Fitting an antibody to a helical surface of human alsin

This site on human alsin (ALS2) poses a problem of mixed chemistry. Its helices display leucines and a tyrosine among lysines, histidines and an arginine, so a binder must cover greasy surface while leaving charged and polar groups with partners or access to water.

The target sequence: GYIASLHELATTERRFYSKLSDIKSQILRPLLSLENLGTTTTVQLLQEVASRFSKLCYLIGQHGASLSSFLHGVKEARSLVILKHSSLFLDSYTEYCTSITNFLVMGGFQLLAKPAIDFLNKNQELLQDLSEVNDENTQLMEILNTLFFLPIRRLHNYAKVLLKLATCFEVASPEYQKLQDSSSCYECLALHLGRK

The starting antibody Fv: VH: EVQLVESGAEVKKPGSSVKVSCKASGGTFSDYAISWVRQAPGQGPEWMGGIIPIFDTAKYAPKFQGRVTITADDFAGTVYMELSSLRSEDTAMYYCARESYWGDYMDVWGKGTTVTVSS VL: QSVLTQPPSVSAAPGQKVTISCSGSSSNIGDNYVSWYQQLPGTAPKLLIYDNNKRPSGIPDRFSGSKSGTSATLGITGLQTGDEANYYCGTWDSSLSAGYVFGGGTKLTVL

Modelled complex:
């Protein structure tokens, strides 16, 4: 029912935040602390990826923390941030996807300087664990691609949870329509960003 | 470029409360953590707490827990800091500052506003 | 009382170099990234260094930062009279339920 769906949203949001937070703290920040990362263009593109990733990580963490008010009945579903401020979330995901796509099209991680490549190779086991890639023979660059595209998968999960929440309301109600419309927006974006 | 603007200077009596506001110009800040930092004359800055307006969840430094209330009106794009039970040692410059998404540092600062507590 | 300890003042002649120390503990400087802020007379603080040693756009490379253990250091070379200011370190402190802390400040005088 309603509480079960909110609990699912809260639990999966906290779990997803933990993964993004680990990627930021254990990979991105140490990587960007290196003195020689590559050409000016490559570094600028990676910095844009990191900036947009950090915004998503931050928003997702705060969203997860905020969900206790909904579980305790303090706030109504229409006040959920993924509904009330959906354009912010959708725009943030689009900006992130654009940044990682731009970085990868221009050569991506393969154009980083040797110290950066060495750092990534040293952390390959951690990268594989975070990406949930099961094939131990997967190349480092494929692991990195899988890892940095994980946020797009979360959009599908939002769409699914919003549909579950919608079923808790009368079909003719304003709440049902708003949840259904928002779910469709998240799913549409997920499909659009997935084709890139 | 985003600029933060605090409300005007205030003179208050001991035991009263003060409420200071903060707005952005040249952009919005509803999805950023906005902190309040005070600085007494001749002293270093002191973090009081912060809020992310769209999430409506404030954090407070332990020293100010119970005396400070930080709220947001995300429609108006405004953050408020209210400090109660004022004492003379609360005389300070009060700043709002925007926290970076990348790290735990303040990358944009307001000009500050003075709160003077005197009888 | 500041959680982070800085010398109250430092001075040097124009063209010379200075360092400003910042001492903390494992729960703040040890585990977290350090930032430095410059406060010119009569102005608000301004971000000078982030992530221990990185400069925001517009900050000249004569400003540098480093961190070792529970201590951080701000370095300034080629001192100019316009560098006269108060300098503060700042970082997150996990022992305060995720609170931000500043040093007490160091006044730089350029003689």
């Amino acid at each position: 029912g309603y509480i079960a769906s909110l609990h699912e949203l809260a639990t999966t949001e906290r779990r997803f935040y933990s993964k993004l937070s680990d990627i930021k703290s254990q990979i991105l920040r140490p990587l960007l602390s290196l003195e020689n990362l590559g050409t000016t263009t490559t570094v600028q593109l990676l910095q844009e990826v990191a900036s947009r990733f950090s915004k998503l990580c931050y928003l997702i963490g705060q969203h997860g923390a905020s969900l206790s008010s909904f579980l305790h009945g303090v706030k109504e579903a229409r006040s959920l941030v993924i509904l009330k401020h959906s354009s912010l979330f959708l725009d943030s995901y689009t900006e992130y996807c654009t940044s990682i796509t731009n970085f990868l099209v221009m050569g991506g991680f393969q154009l980083l300087a040797k110290p950066a490549i060495d750092f990534l190779n040293k952390n390959q086991e951690l990268l594989q664990d975070l990406s949930e890639v099961n094939d131990e023979n997967t190349q480092l660059m494929e692991i990195l691609n899988t890892l940095f595209f994980l946020p797009i998968r979360r959009l599908h999960n939002y769409a699914k949870v919003l549909l579950k929440l919608a079923t808790c309301f009368e079909v003719a109600s304003p709440e049902y329509q708003k949840l259904q419309d928002s779910s469709s927006c998240y799913e549409c974006l997920a499909l659009h960003l997935g084709r890139k | 470029e985003v600029q933060l603007v605090e409300s005007g200077a205030e003179v208050k009596k001991p035991g009263s409360s003060v409420k200071v506001s903060c707005k952005a110009s040249g952009g919005t800040f509803s999805d950023y953590a906005i902190s309040w930092v005070r600085q007494a004359p001749g002293q270093g800055p002191e973090w009081m707490g912060g809020i992310i307006p769209i999430f409506d969840t404030a954090k407070y430094a332990p020293k100010f827990q119970g005396r400070v209330t930080i709220t947001a009106d995300d429609f108006a794009g405004t953050v408020y800091m209210e400090l109660s039970s004022l004492r003379s040692e609360d005389t300070a410059m009060y700043y709002c500052a925007r926290e970076s998404y990348w790290g735990d540092y303040m990358d944009v600062w307001g000009k500050g506003t003075t709160v003077t507590v005197s009888s | 009382q500041s959680v982070l300890t800085q010398p109250p003042s430092v001075s040097a002649a124009p063209g010379q170099k200075v360092t400003i120390s910042c001492s903390g503990s494992s729960s703040n400087i040890g585990d977290n990234y350090v930032s430095w802020y410059q406060q010119l007379p009569g102005t608000a603080p301004k971000l000078l260094i982030y992530d221990n040693n990185k400069r925001p756009s517009g900050i000249p490379d004569r400003f540098s930062g480093s961190k070792s253990g529970t201590s951080a250091t701000l370095g300034i070379t080629g001192l100019q009279t316009g560098d006269e200011a108060n300098y503060y370190c700042g970082t997150w402190d996990s022992s305060l339920s995720a609170g931000y802390v500043f040093g007490g400040g160091t006044k730089l005088t350029v003689l």

H: and L: mark the antibody's heavy and light chains, and unprefixed residues belong to alsin. Numbering is sequential along each chain. All structures and binding effects here are computed, and would take experiments to confirm.

At the start, H:Trp102 lies against Lys24, Leu28, Arg29, Leu32 and Ala50, while H:Tyr101 and H:Ile52 meet Tyr58. H:Asp31 and L:Asp51 form salt bridges with Lys55 and Arg29, respectively. Each variant is made from, and compared with, the best so far, called the working design.

1. What does H:Lys59Glu + H:Met106Phe + H:Val108Tyr do? Result: Predicted binding is weaker, and the edits are dropped. They reverse a charge in CDR-H2 and add two aromatic rings to CDR-H3. None of these positions steadily touches alsin before or after, so contacts do not explain the loss.

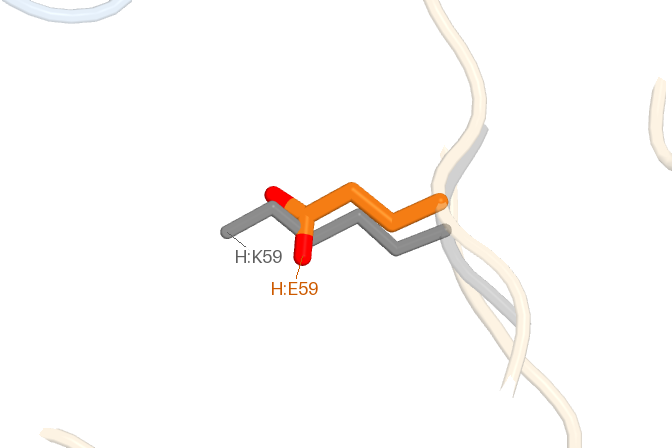
H:Lys59Glu, old side chain gray and new orange, with no alsin residue (blue in close-ups) near enough to draw. Here and below, any dashes link polar atoms that lie close in one sampled model; the text counts only contacts that most of the models share.

2. How does H:Phe55Trp + H:Asp56Trp + L:Tyr33Arg fare? Result: It is predicted to bind far worse and is discarded. Originally, H:Phe55 in CDR-H2 nestles among Leu59, Gln62, His63 and Val81, H:Asp56 has no stable contact, and L:Tyr33 in CDR-L1 rests against Arg29. The variant cannot be placed reliably on alsin. Crowding by the tryptophans and repulsion between arginines are both possible causes.

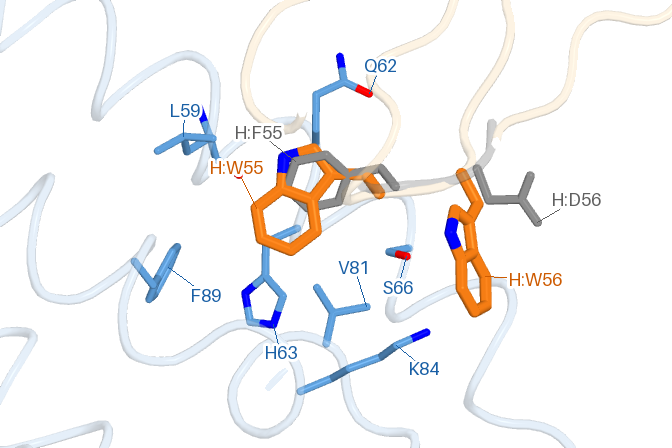
H:Phe55Trp + H:Asp56Trp, with alsin residues including Leu59, Gln62, His63 and Val81.

3. What comes of H:Met106Phe + H:Val108Tyr + L:Ala98Glu? Result: Predicted binding is about the same, so the starting design stays. Neither the CDR-H3 aromatics nor the new CDR-L3 glutamate finds a lasting partner on alsin, just like the residues they replace.

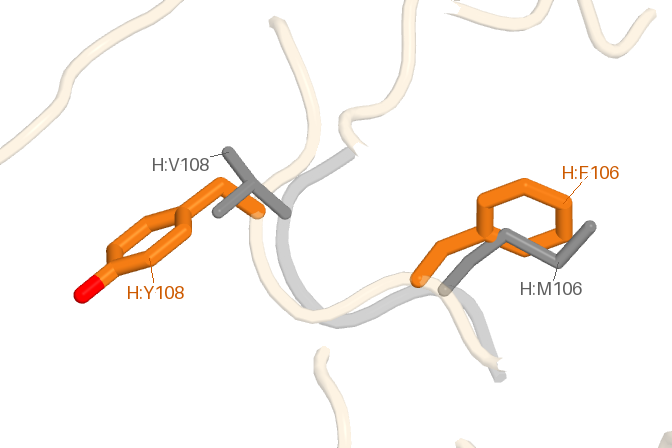
H:Met106Phe + H:Val108Tyr, with no alsin residue close enough to show.

4. What about H:Met106Phe + H:Val108Tyr + L:Lys54Arg? Result: This variant is predicted to bind better and becomes the working design. In CDR-L2, L:Lys54 hydrogen-bonds to the Leu32 backbone and touches Ser33, whereas arginine lies against Leu32. H:Tyr101 trades packing against Ser54 for a backbone hydrogen bond, and H:Trp102 now touches that serine. The two new aromatics still make no steady contact and bring no gain in variants 1 and 3, which suggests a role for the arginine without isolating it.

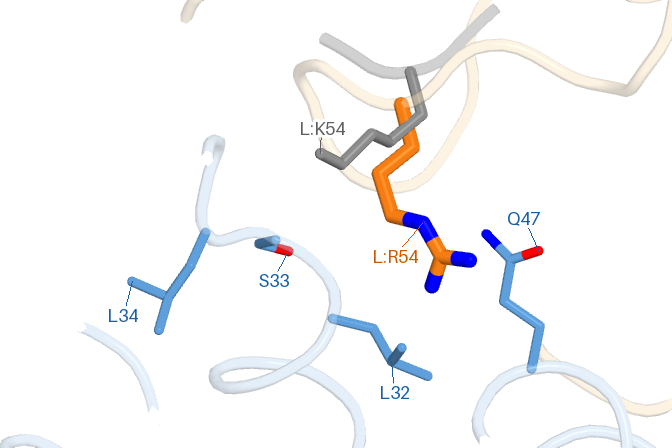
L:Lys54Arg beside Leu32, Ser33, Leu34 and Gln47.

5. What follows from H:Ser30Arg + L:Asn32Lys + L:Asn53Lys? Result: Predicted binding is stronger, and all three edits are kept. In CDR-H1, H:Arg30 hydrogen-bonds to His85, where the shorter serine has no stable contact, and framework residue H:Asp74 gains packing against the same histidine. L:Lys53 only grazes Ser33, as the asparagine does, and L:Lys32 stays unengaged. Arginine's reach may help, but the credit belongs to the set.

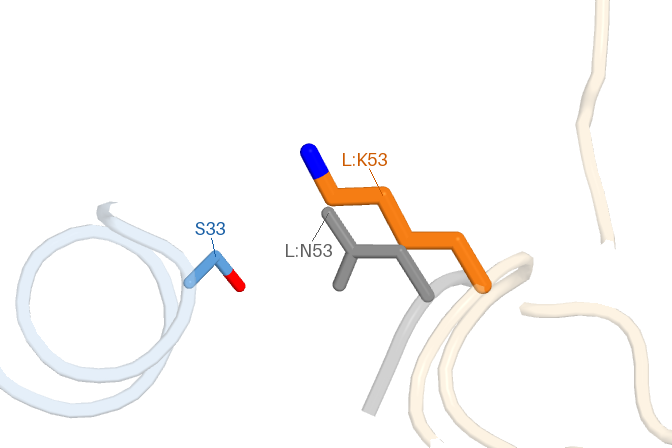
L:Asn53Lys beside Ser33.

6. What does H:Asp31Glu + L:Asp31Asn change? Result: Predicted binding is essentially unchanged, and neither edit is kept. The longer CDR-H1 acid preserves the Lys55 salt bridge and Leu88 contact, while the CDR-L1 position remains out of steady contact. H:Ile54 gains Val81 and H:Trp102 a backbone hydrogen bond to Ser54, perhaps offsetting the loss of H:Arg30's bond to His85.

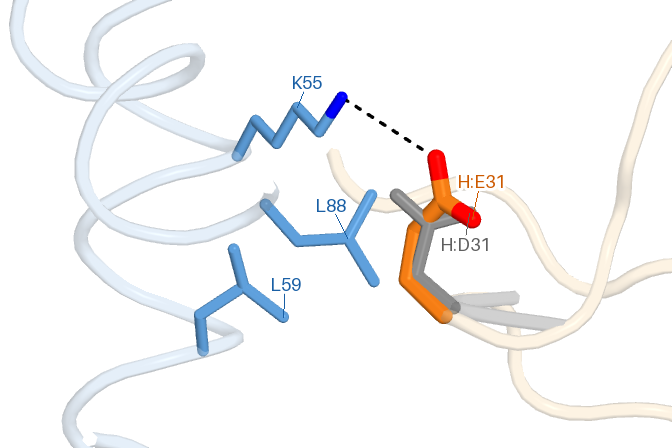
H:Asp31Glu with Lys55, Leu59 and Leu88.

7. How does H:Asp31Glu + H:Thr57Ser + L:Asp31Asn compare? Result: Predicted binding is probably weaker, so the working design stands. Glutamate again holds Lys55 and Leu88, and H:Arg30 again loses its His85 bond, this time with no gains elsewhere. The other two positions have no stable contact in either form.

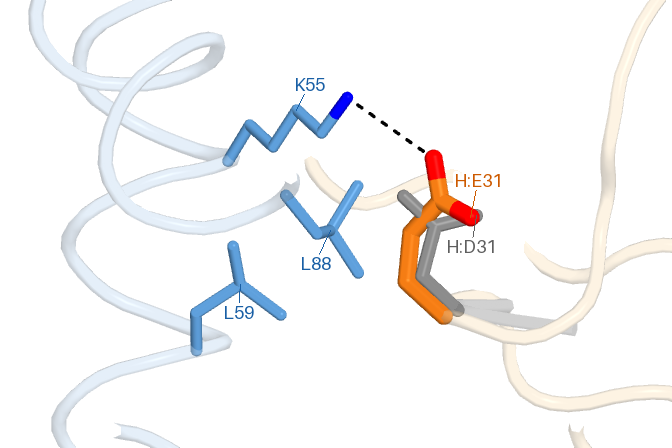
H:Asp31Glu near Lys55, Leu59 and Leu88.

8. What happens with H:Asp31Glu + H:Tyr32Trp + H:Thr57Ser + H:Arg98Lys? Result: It is predicted to bind about equally well and is not adopted. H:Glu31 keeps the aspartate's partners, and both it and H:Ala33 gain backbone hydrogen bonds to Tyr58, against which the alanine also packs. H:Trp32 now brushes Tyr58 and H:Ser57 brushes Gln62, while H:Lys98 stays unengaged. However, H:Arg30 and H:Asp74 both release His85, so gains and losses may cancel.

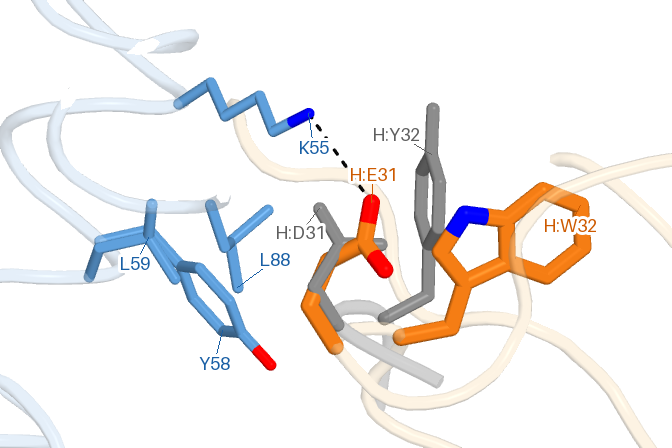
H:Asp31Glu + H:Tyr32Trp with Lys55, Tyr58, Leu59 and Leu88.

9. What is the effect of H:Lys59Tyr + L:Lys32Asn + L:Lys53Asn? Result: Predicted binding is far weaker, and the variant is dropped. It undoes the light-chain edits of variant 5 and removes a CDR-H2 lysine. Of these residues only L:Lys53 touches alsin beforehand, faintly, and no reliable complex emerges afterwards. Contacts cannot account for so large a loss.

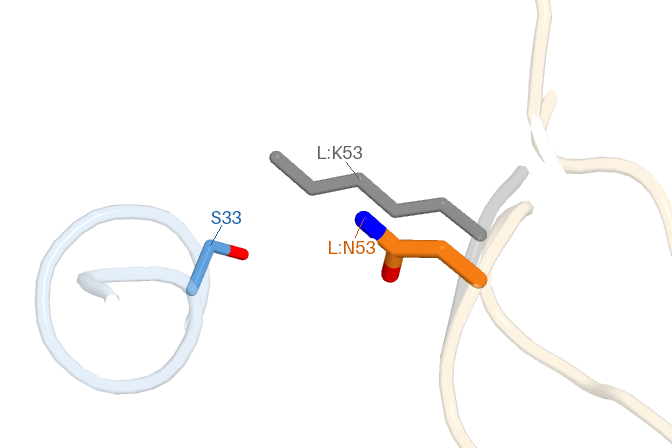
L:Lys53Asn beside Ser33.

10. How does H:Asp31Glu + H:Tyr32Trp do as a pair? Result: This CDR-H1 variant is predicted to bind worse and is set aside. The acid keeps Lys55 and Leu88, and neither the old ring nor the new one steadily meets alsin. H:Ala33 gains Tyr58 and L:Arg54 bonds to the Leu32 backbone, but H:Arg30 and H:Asp74 lose His85, which may outweigh those gains.

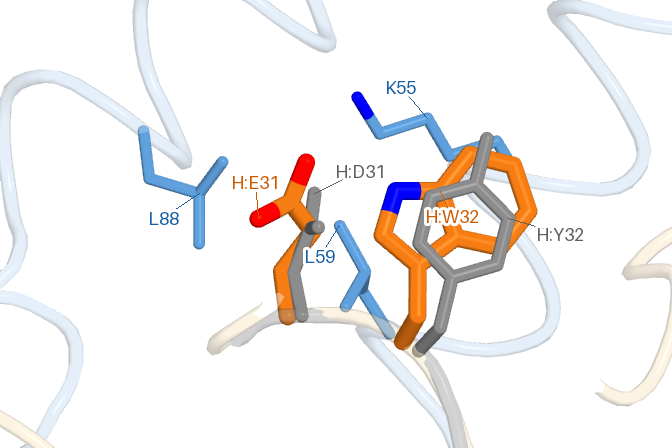
H:Asp31Glu + H:Tyr32Trp near Lys55, Leu59 and Leu88.

11. What does H:Asp56Gly + H:Thr57Ser + L:Ser35Asn do? Result: Predicted binding is slightly stronger, making this the working design. These CDR-H2 and CDR-L1 positions lack steady contacts before and after, although L:Arg54 gains a hydrogen bond to the Leu32 backbone. The benefit is presumably indirect, perhaps through the way the loops settle.

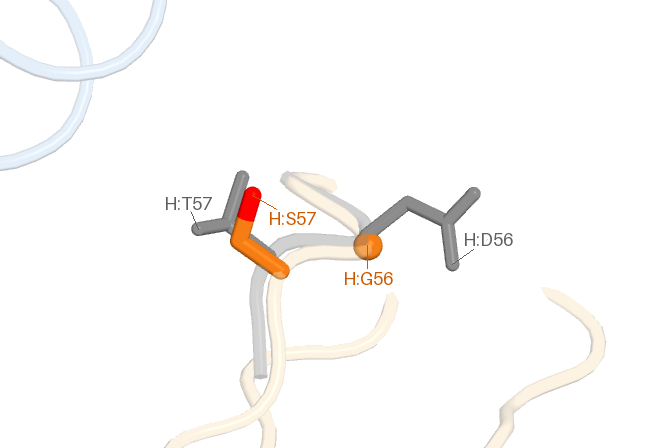
H:Asp56Gly + H:Thr57Ser, with no alsin residue within drawing range.

12. What comes of H:Gly103Glu + L:Asp31Glu + L:Asn35His? Result: The variant is predicted to bind worse and is not kept. H:Gly103 in CDR-H3 only skims Lys24 and Arg29, whereas glutamate forms a salt bridge with Arg29. H:Tyr101 also gains a backbone hydrogen bond to Ser54, and both CDR-L1 positions remain unengaged. These contacts do not explain the loss, though giving up glycine's backbone freedom might.

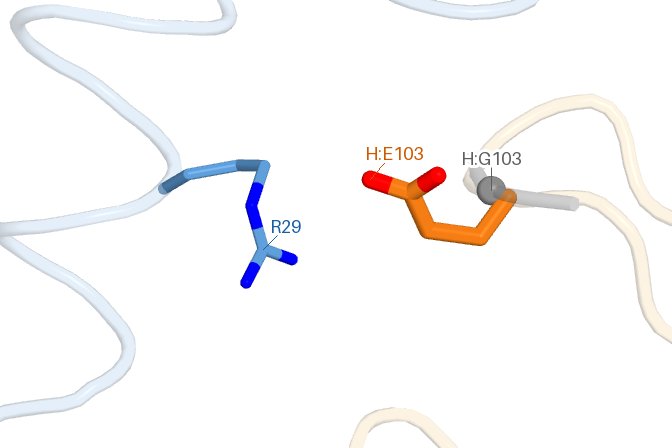
H:Gly103Glu beside Arg29.

13. What about H:Asp31Glu + H:Arg98Lys? Result: Predicted binding stays about level, and the working design is retained. Glutamate reproduces the Lys55 and Leu88 contacts, and neither basic residue at the base of CDR-H3 steadily reaches alsin. H:Ala33 picks up Tyr58 without evident benefit.

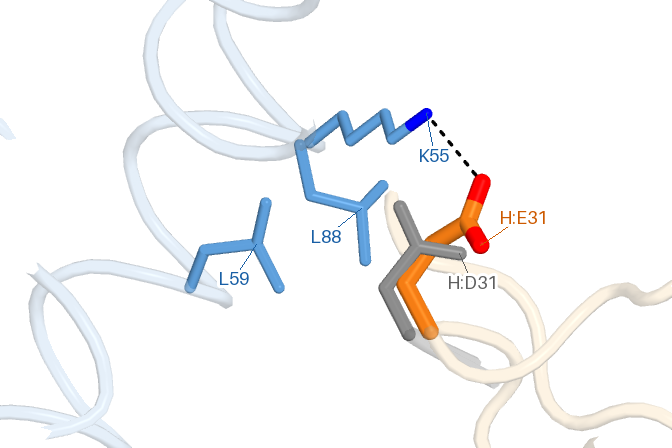
H:Asp31Glu alongside Lys55, Leu59 and Leu88.

14. How does H:Gly103Met + L:Asp31Glu + L:Asn35Ser fare? Result: It is predicted to bind far worse and is discarded. Methionine lies against Tyr58 instead of skimming Lys24 and Arg29, and H:Asp104 gains a salt bridge to Arg29, but H:Trp102 loses Leu28. The light-chain positions still make no stable contact. The added bulk may shift CDR-H3 and disturb its tryptophan, although that edit is not tested alone.

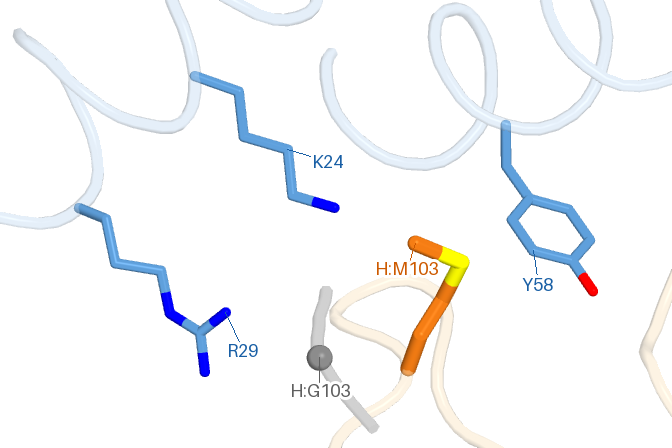
H:Gly103Met with Lys24, Arg29 and Tyr58.

15. What does H:Asp31Glu + H:Tyr32Trp do with the edits of variant 11 in place? Result: Predicted binding hardly changes, and the pair is left out. The acid keeps its partners and the ring remains unengaged, while H:Ala33 gains Tyr58 and H:Arg30 loses its His85 bond. Unlike in variant 10, H:Asp74 loses no contact, which may explain the milder outcome.

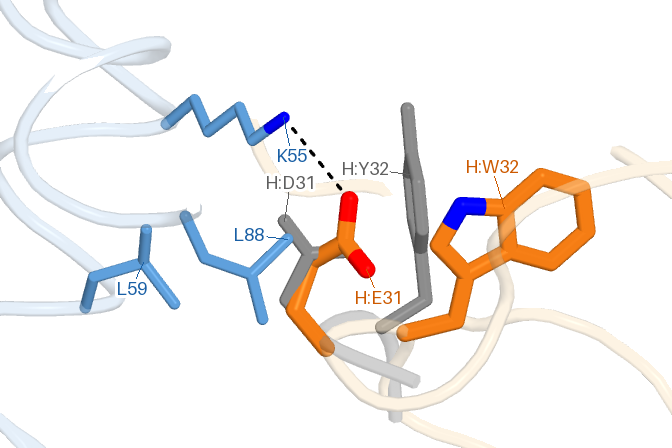
H:Asp31Glu + H:Tyr32Trp alongside Lys55, Leu59 and Leu88.

The best design overall is variant 11, which has a confidently modelled interface and is predicted to bind far better than the start. It carries H:Ser30Arg + H:Asp56Gly + H:Thr57Ser + H:Met106Phe + H:Val108Tyr + L:Asn32Lys + L:Ser35Asn + L:Asn53Lys + L:Lys54Arg.

Its sequence: VH: EVQLVESGAEVKKPGSSVKVSCKASGGTFRDYAISWVRQAPGQGPEWMGGIIPIFGSAKYAPKFQGRVTITADDFAGTVYMELSSLRSEDTAMYYCARESYWGDYFDYWGKGTTVTVSS VL: QSVLTQPPSVSAAPGQKVTISCSGSSSNIGDKYVNWYQQLPGTAPKLLIYDNKRRPSGIPDRFSGSKSGTSATLGITGLQTGDEANYYCGTWDSSLSAGYVFGGGTKLTVL

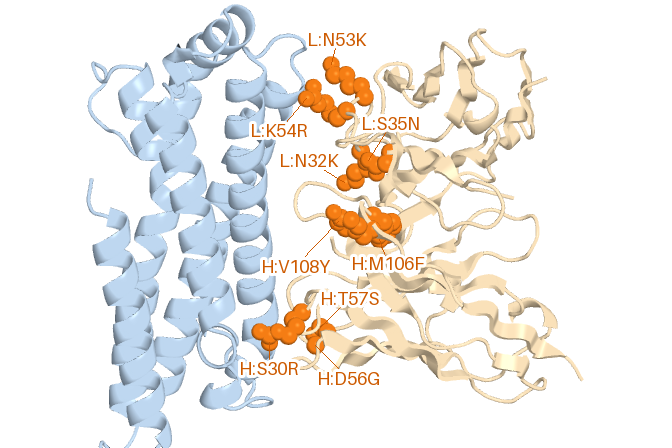
The final complex, with alsin pale blue, the antibody pale orange and side chains that differ from the start as orange spheres.

For this site, the predictions favor a hydrophobic core ringed by polar partners. H:Trp102 covers the Leu28 and Leu32 patch, H:Tyr101 and H:Ile52 meet Tyr58, and H:Ile54 and H:Phe55 cover Val81. Acids answer alsin's positive charges: H:Asp31 at Lys55, L:Asp51 at Arg29 and H:Asp74 at Lys84, against which H:Phe75 also rests. At the edges, long basic side chains appear useful, although each arrives with other edits. In the final model H:Arg30 bonds to His85, L:Lys53 to Glu35 and the Ser33 backbone, and L:Arg54 to the Leu32 backbone.

The predictions disfavor combinations that enlarge H:Gly103, replace H:Lys59, or put tryptophans in CDR-H2 while swapping L:Tyr33 for arginine. No variant that lengthens H:Asp31 improves predicted binding. A new contact, even a salt bridge, does not guarantee a predicted gain, so each should be weighed against what shifts around H:Trp102 and alsin's His85.